User: What chemical problem does this site pose for a nanobody? The target is a DUF7668 domain-containing protein from an unclassified Pseudomonas.

Target sequence: MRVLPHEASKELLSIITLLTNGQYQKIESLTSKGGLTADEMCRAIDDYGQKLTTPTSEELNSSIDAIKINCSNKEAWSIQLPLWTEEEGESDLTLEVTVTLSNGDGIQIQIENIHIL

Starting nanobody, numbered sequentially rather than by an antibody scheme: DVQLVESGGGLVQPGGSLRLSCAASGRTISNHLVGWFRQAPGKAREFVVAIYREVPFNDAVSLEGRFTISRDNAKNTVYLQINSLRPEDTAVYYCASAPYFVLDLIGDADEYDYWGQGTLVTVSS

The predicted pose of the binder on its target:
Amino acid sequence: MRVLPHEASKELLSIITLLTNGQYQKIESLTSKGGLTADEMCRAIDDYGQKLTTPTSEELNSSIDAIKINCSNKEAWSIQLPLWTEEEGESDLTLEVTVTLSNGDGIQIQIENIHIL
Amino acid sequence: DVQLVESGGGLVQPGGSLRLSCAASGRTISNHLVGWFRQAPGKAREFVVAIYREVPFNDAVSLEGRFTISRDNAKNTVYLQINSLRPEDTAVYYCASAPYFVLDLIGDADEYDYWGQGTLVTVSS
Repeated sequence: MRVLPHEASKELLSIITLLTNGQYQKIESLTSKGGLTADEMCRAIDDYGQKLTTPTSEELNSSIDAIKINCSNKEAWSIQLPLWTEEEGESDLTLEVTVTLSNGDGIQIQIENIHIL
Repeated sequence: DVQLVESGGGLVQPGGSLRLSCAASGRTISNHLVGWFRQAPGKAREFVVAIYREVPFNDAVSLEGRFTISRDNAKNTVYLQINSLRPEDTAVYYCASAPYFVLDLIGDADEYDYWGQGTLVTVSS
């Protein structure tokens, strides 16, 4: 079972920081088409109703649940990770993403969902 | 395993424009962070602008809207359009790229793995 590359977790932390700051349009521009739009991300977080905070790298890395996707042509990972809030710390609100590795050409991230598990 | 070659530098008059090119070989850089840095004689290297995917990242100090970054993924090339050139823009301009990066550190030269040799822009007085 392969471990998710450390650089992918760095890019995920960047996405979480943007979510915490409400910069949903920037996230939509930085991530793959077919994922959540800025409006969908905004609605999911507003519906949850708690203020997001950014975890440390250590907190993020210890909370990631990553499953390698069986794809013949690309290395890809299905990732679930909790979002953090001011009142809860690690919360039930979960970010789901697909990370695709492009053979040394960088990392592509698609935002699949934000929801309570 | 990525080679970057800048071109398009030269001597220009104040108020003129230049378009610098950064052509990449060895690997596709379409999903890399690509940045432009410059170094004037006797000065430290400074960040100018970067692009990741479709999003430019600017440093407000250097930019009064005169520097525009763009990319052409079909040509594996990134461009820097410099308008309203001033004598203080005289510098060697470097292209740099990184396949992985921390968003808060895109202005830090240490975040970039691959560097070009630079192209000289001279703005005459």

Expert: The site mixes charged and greasy groups. Target helices present E7, K10 and E11 along with L18 and L30, while a strand offers backbone hydrogen bonds at I107. A binder must cover the nonpolar patches without stranding polar groups. All structures and binding effects here are computed, and none has been tested experimentally.

User: True or false: F57N would outperform the starting design, our first reference.

Expert: False, it is predicted to underperform. Binder F57, in CDR2, rests against target L30. A small, polar asparagine probably covers that leucine poorly, though the variant has no reliable pose to confirm this.

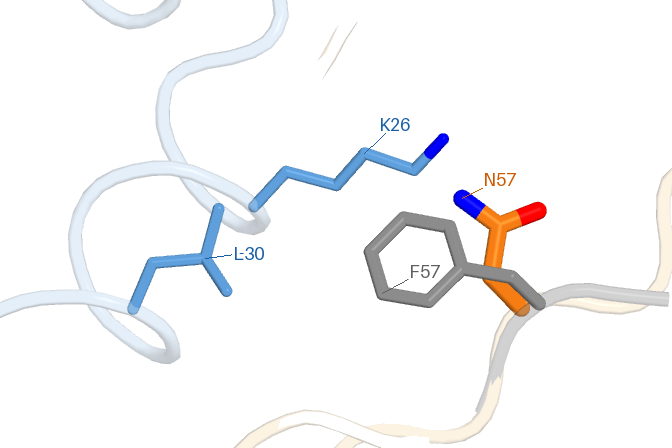
F57N near target K26 and L30, with the old side chain gray, the new one orange and target residues blue. Only one of the repeated predictions is pictured each time, with dashes for its possible hydrogen bonds; the text goes by what most predictions agree on, which may be fewer bonds.

User: I'm tempted to drop Y52P. Would I miss a better binder?

Expert: No, predicted binding declines. Y52 in CDR2 packs against target L30 and hydrogen-bonds to E11 and the I107 backbone. The variant's placement is uncertain, but proline offers neither an aromatic face nor a hydrogen-bond donor.

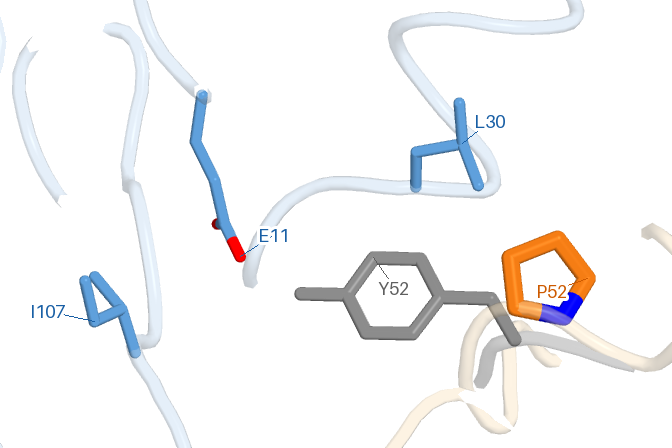
Y52P laid onto the earlier design's pose, with target E11, L30 and I107.

User: Should F101W go into the affinity-maturation round?

Expert: Yes, it is predicted to boost binding and becomes the reference. F101 in CDR3 only grazes target E11. Tryptophan packs against E11, S14 and L30, hydrogen-bonding to E11 through both side chain and backbone. Binder Y52 loses its E11 bond, while binder L103 gains contact with target T17. The larger ring, with its NH donor, seems suited to this partly polar patch.

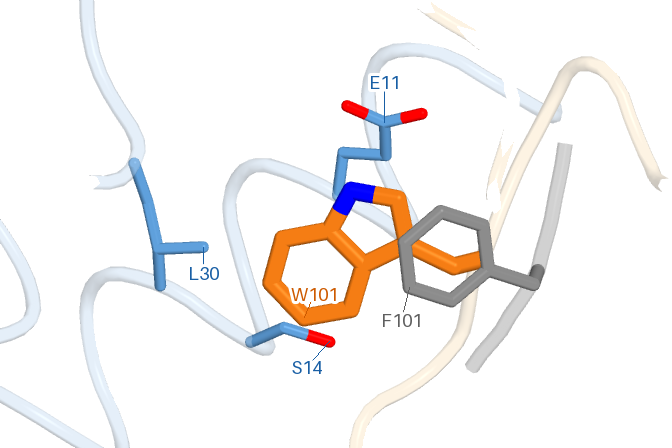
F101W with target E11, S14 and L30.

User: Would ordering V55L give me a better binder than I have now?

Expert: No, a much worse one is expected. V55 in CDR2 nestles against target K26, S29 and L30. Leucine is also nonpolar but reaches farther and may crowd this spot; no dependable pose emerges to check.

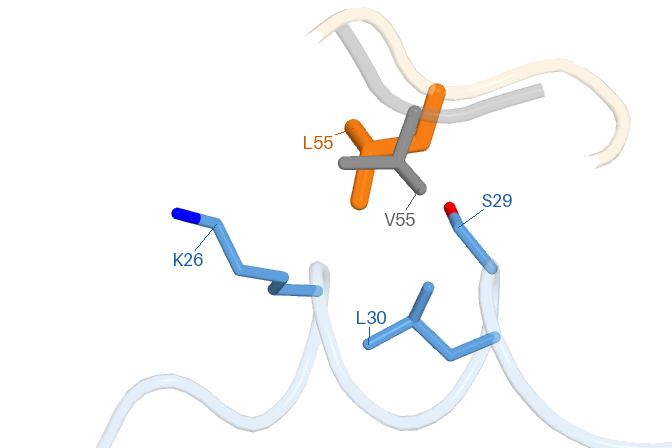
V55L with target K26, S29 and L30.

User: Does V102L make this a better binder?

Expert: No, a far worse one in the predictions. V102 in CDR3 lies against target K10. The complex becomes uncertain with leucine, perhaps because there is little room beside that helix.

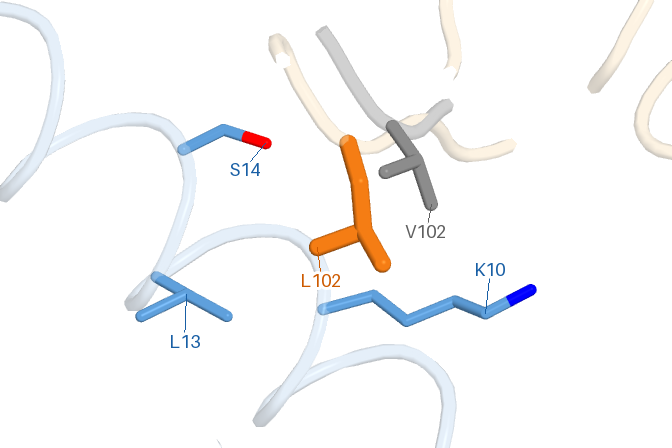
V102L with target K10, L13 and S14.

User: Classify the effect of P99Q plus Y100G on binding: increased, decreased or unchanged.

Expert: Decreased, as modeled, with no clear pose. In CDR3, P99 skims target E11, G104, G106 and I107, while Y100 packs against E7 and I107. Losing proline's rigidity or tyrosine's ring could hurt, and the pair cannot tell us which does.

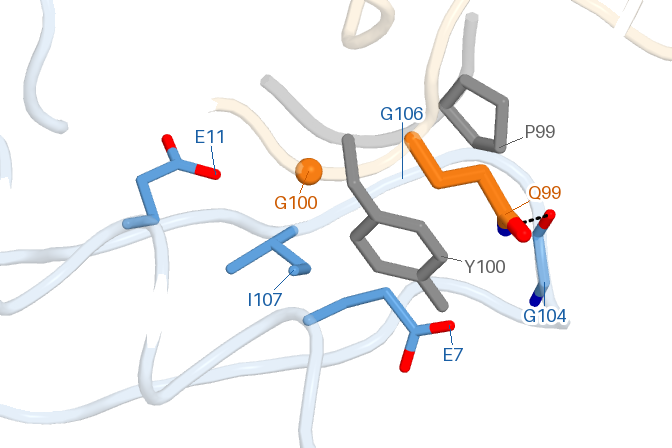
P99Q and Y100G with target E7, E11, G104, G106 and I107.

User: True or false: R27N with W101N would outperform the reference.

Expert: False, it is predicted to fall far behind. R27 in CDR1 hydrogen-bonds to the target's N103 backbone and packs against its G104 and D105. Binder W101 spans target E11, S14 and L30. Asparagine is shorter than either, but the variant cannot be placed reliably, and neither substitution can be blamed alone.

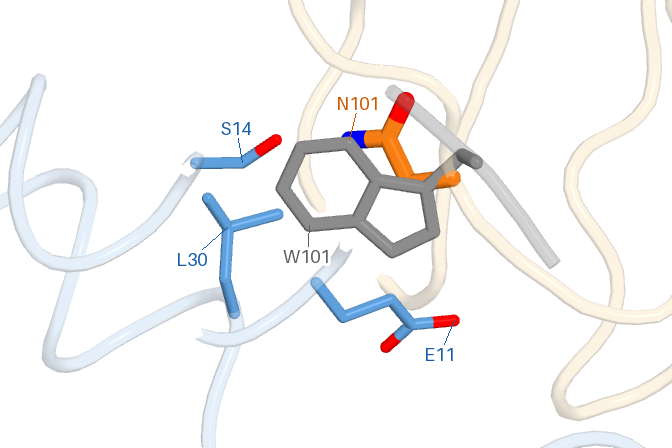
W101N laid onto the earlier design's pose, with target E11, S14 and L30.

User: Would dropping N31R with H32N mean missing a better binder?

Expert: No, computed binding falls sharply. In CDR1, N31 brushes the target strand from D105 to Q108, while H32 hydrogen-bonds to the target's G104 backbone and leans on its D105. Arginine's bulk or the missing histidine ring might spoil that fit; the modeled complex is too uncertain to say.

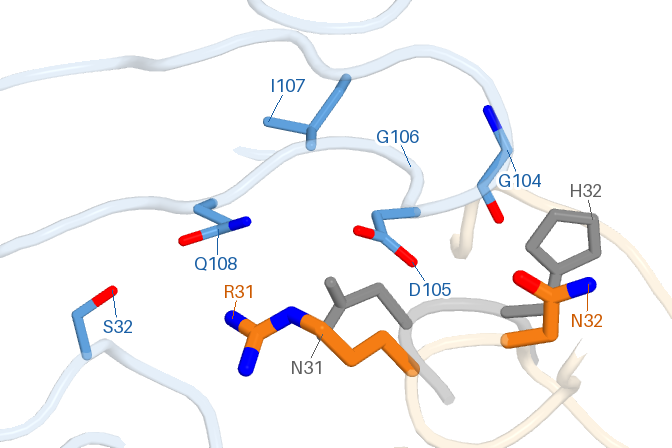
N31R and H32N with target S32 and G104 through Q108.

User: Should R53K go into the maturation round?

Expert: No, it is predicted to undermine binding. R53 in CDR2 packs against target L30. Lysine keeps that contact and adds a salt bridge to E11 and a hydrogen bond to the I107 backbone, while binder Y52 regains E11. However, binder R27 loses target G104, and binder H32 loses target G104 and D105. The CDR1 losses may outweigh the gains, so a new salt bridge is no guarantee.

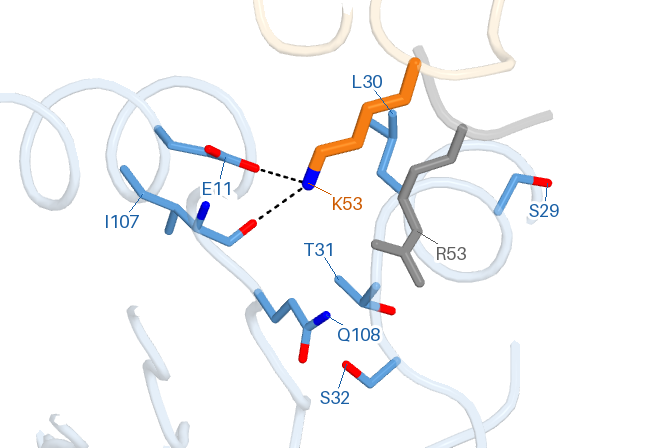
R53K with target E11, S29 through S32, I107 and Q108.

User: Would ordering Y52W with P99V give me a better binder?

Expert: No, the prediction is much worse, without a trustworthy pose. Binder Y52 contacts target L30 and the I107 backbone. Tryptophan adds bulk and removes its hydroxyl, while valine frees the backbone that P99 restrains. Either could be responsible.

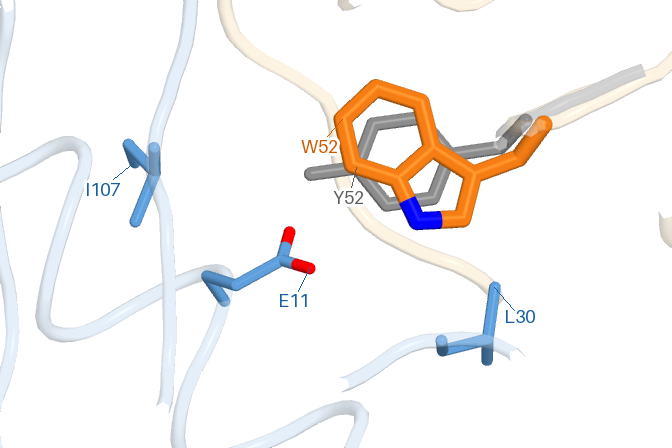
Y52W with target E11, L30 and I107.

User: Does L103F improve the binder?

Expert: No, it is expected to bind far worse. L103 in CDR3 packs against target S14, T17 and L18, and its backbone hydrogen-bonds to S14. The variant's position is unresolved, but a broad, rigid ring may fit this helix less well than leucine.

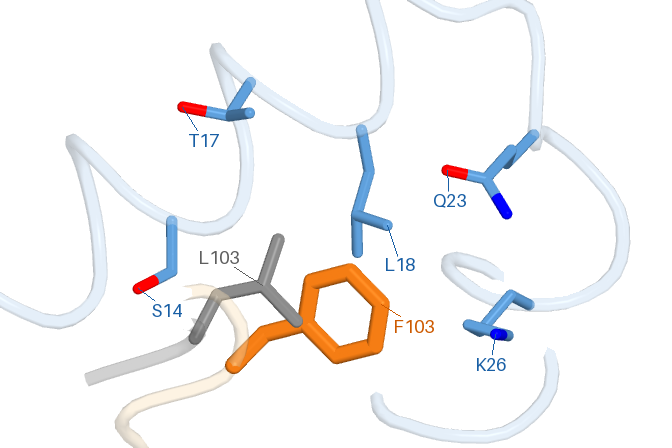
L103F with target S14, T17, L18, Q23 and K26.

User: How would you classify the effect of P99L on binding?

Expert: Greatly decreased, by prediction, and no convincing pose remains. Binder P99 touches the target only lightly, so contacts explain little. Every design replacing it fares worse, suggesting that its compact ring helps shape CDR3.

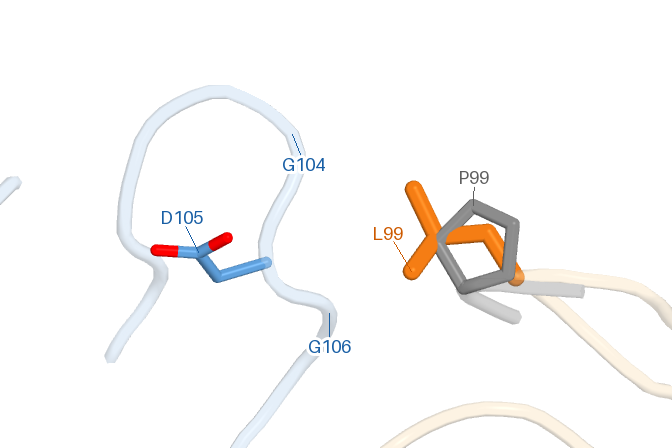
P99L with target G104, D105 and G106.

User: True or false: R27F would outperform the reference.

Expert: True, it is predicted to do so and becomes the new reference. Phenylalanine gives up arginine's hydrogen bond to the target's N103 backbone and its packing against G104 and D105, keeping only a glancing contact with G104. The contacts do not explain this gain.

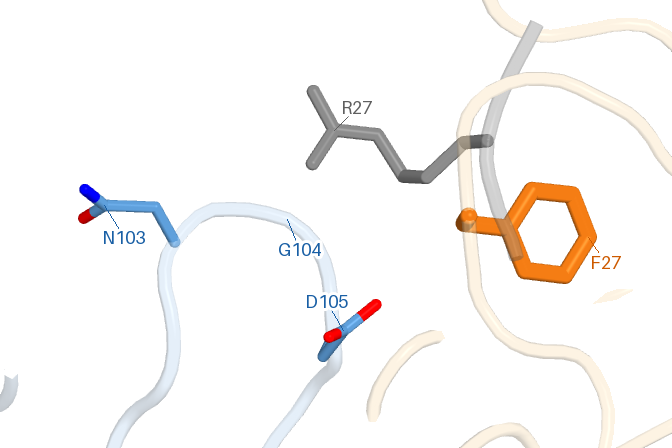
R27F with target N103, G104 and D105.

User: I'm tempted to drop F57Y with W101N. Would I miss a better binder?

Expert: No, modeled binding drops steeply and the pose becomes unreliable. Tyrosine adds a hydroxyl to the ring covering target L30, while asparagine removes the indole now spanning target E11, S14, I15 and L30. Both designs containing W101N fare badly, which casts suspicion on it, though it never appears alone.

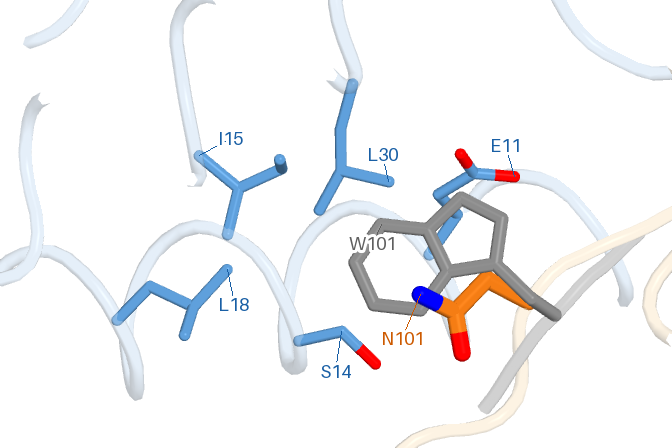
W101N with target E11, S14, I15, L18 and L30.

User: Should V102A with L105I go into the maturation round?

Expert: Yes, the pair is predicted to boost binding and is carried forward. In CDR3, alanine keeps valine's contact with target K10, and I105 just reaches K10, whereas L105 has no consistent contact. Binder Y100 now packs against K10 and binder D104 forms a salt bridge with it, although W101 loses its backbone bond to target E11. The loop may settle more snugly around the lysine, but neither substitution can take sole credit.

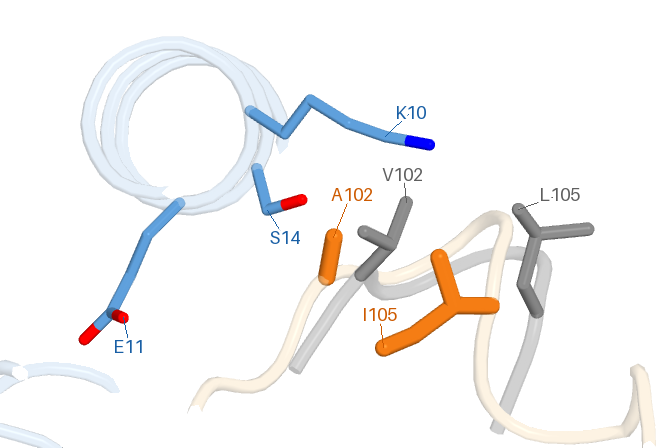
V102A and L105I with target K10, E11 and S14.

User: Which design comes out best, and what does this target want?

Expert: The best carries R27F, F101W, V102A and L105I. It is predicted to bind far better than the start, with a confidently modeled interface.

Final sequence: DVQLVESGGGLVQPGGSLRLSCAASGFTISNHLVGWFRQAPGKAREFVVAIYREVPFNDAVSLEGRFTISRDNAKNTVYLQINSLRPEDTAVYYCASAPYWALDIIGDADEYDYWGQGTLVTVSS

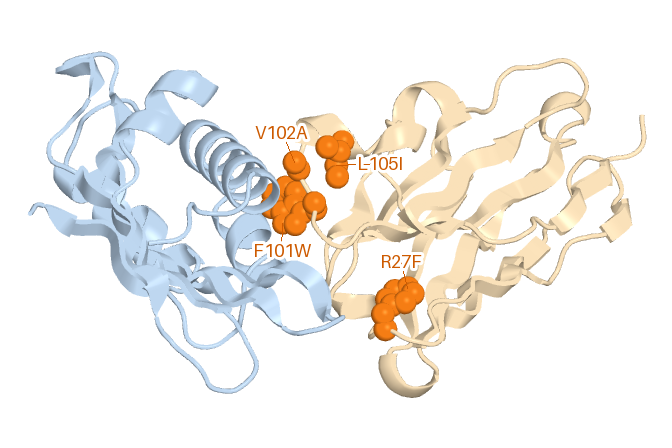
The final complex, target pale blue and binder pale orange, with side chains that differ from the start as orange spheres.

The predictions favor a CDR3 fitted closely to the target helix: tryptophan at 101 to bond with E11 and cover I15 and L30, a small residue at 102, leucine at 103 against S14 and T17, and Y100 and acidic D104 engaging K10. They favor proline at binder 99, whose backbone now bonds to that of target I107.

In CDR2, they favor Y52, R53, compact V55 and aromatic F57 around target L30. In CDR1, phenylalanine is preferred at 27 for unclear reasons, and T28 hydrogen-bonds to target D105.

They argue against bulkier side chains at binder positions 55, 102 and 103, stripping the rings from 52, 57 or 99, and gaining a salt bridge at the expense of contacts elsewhere.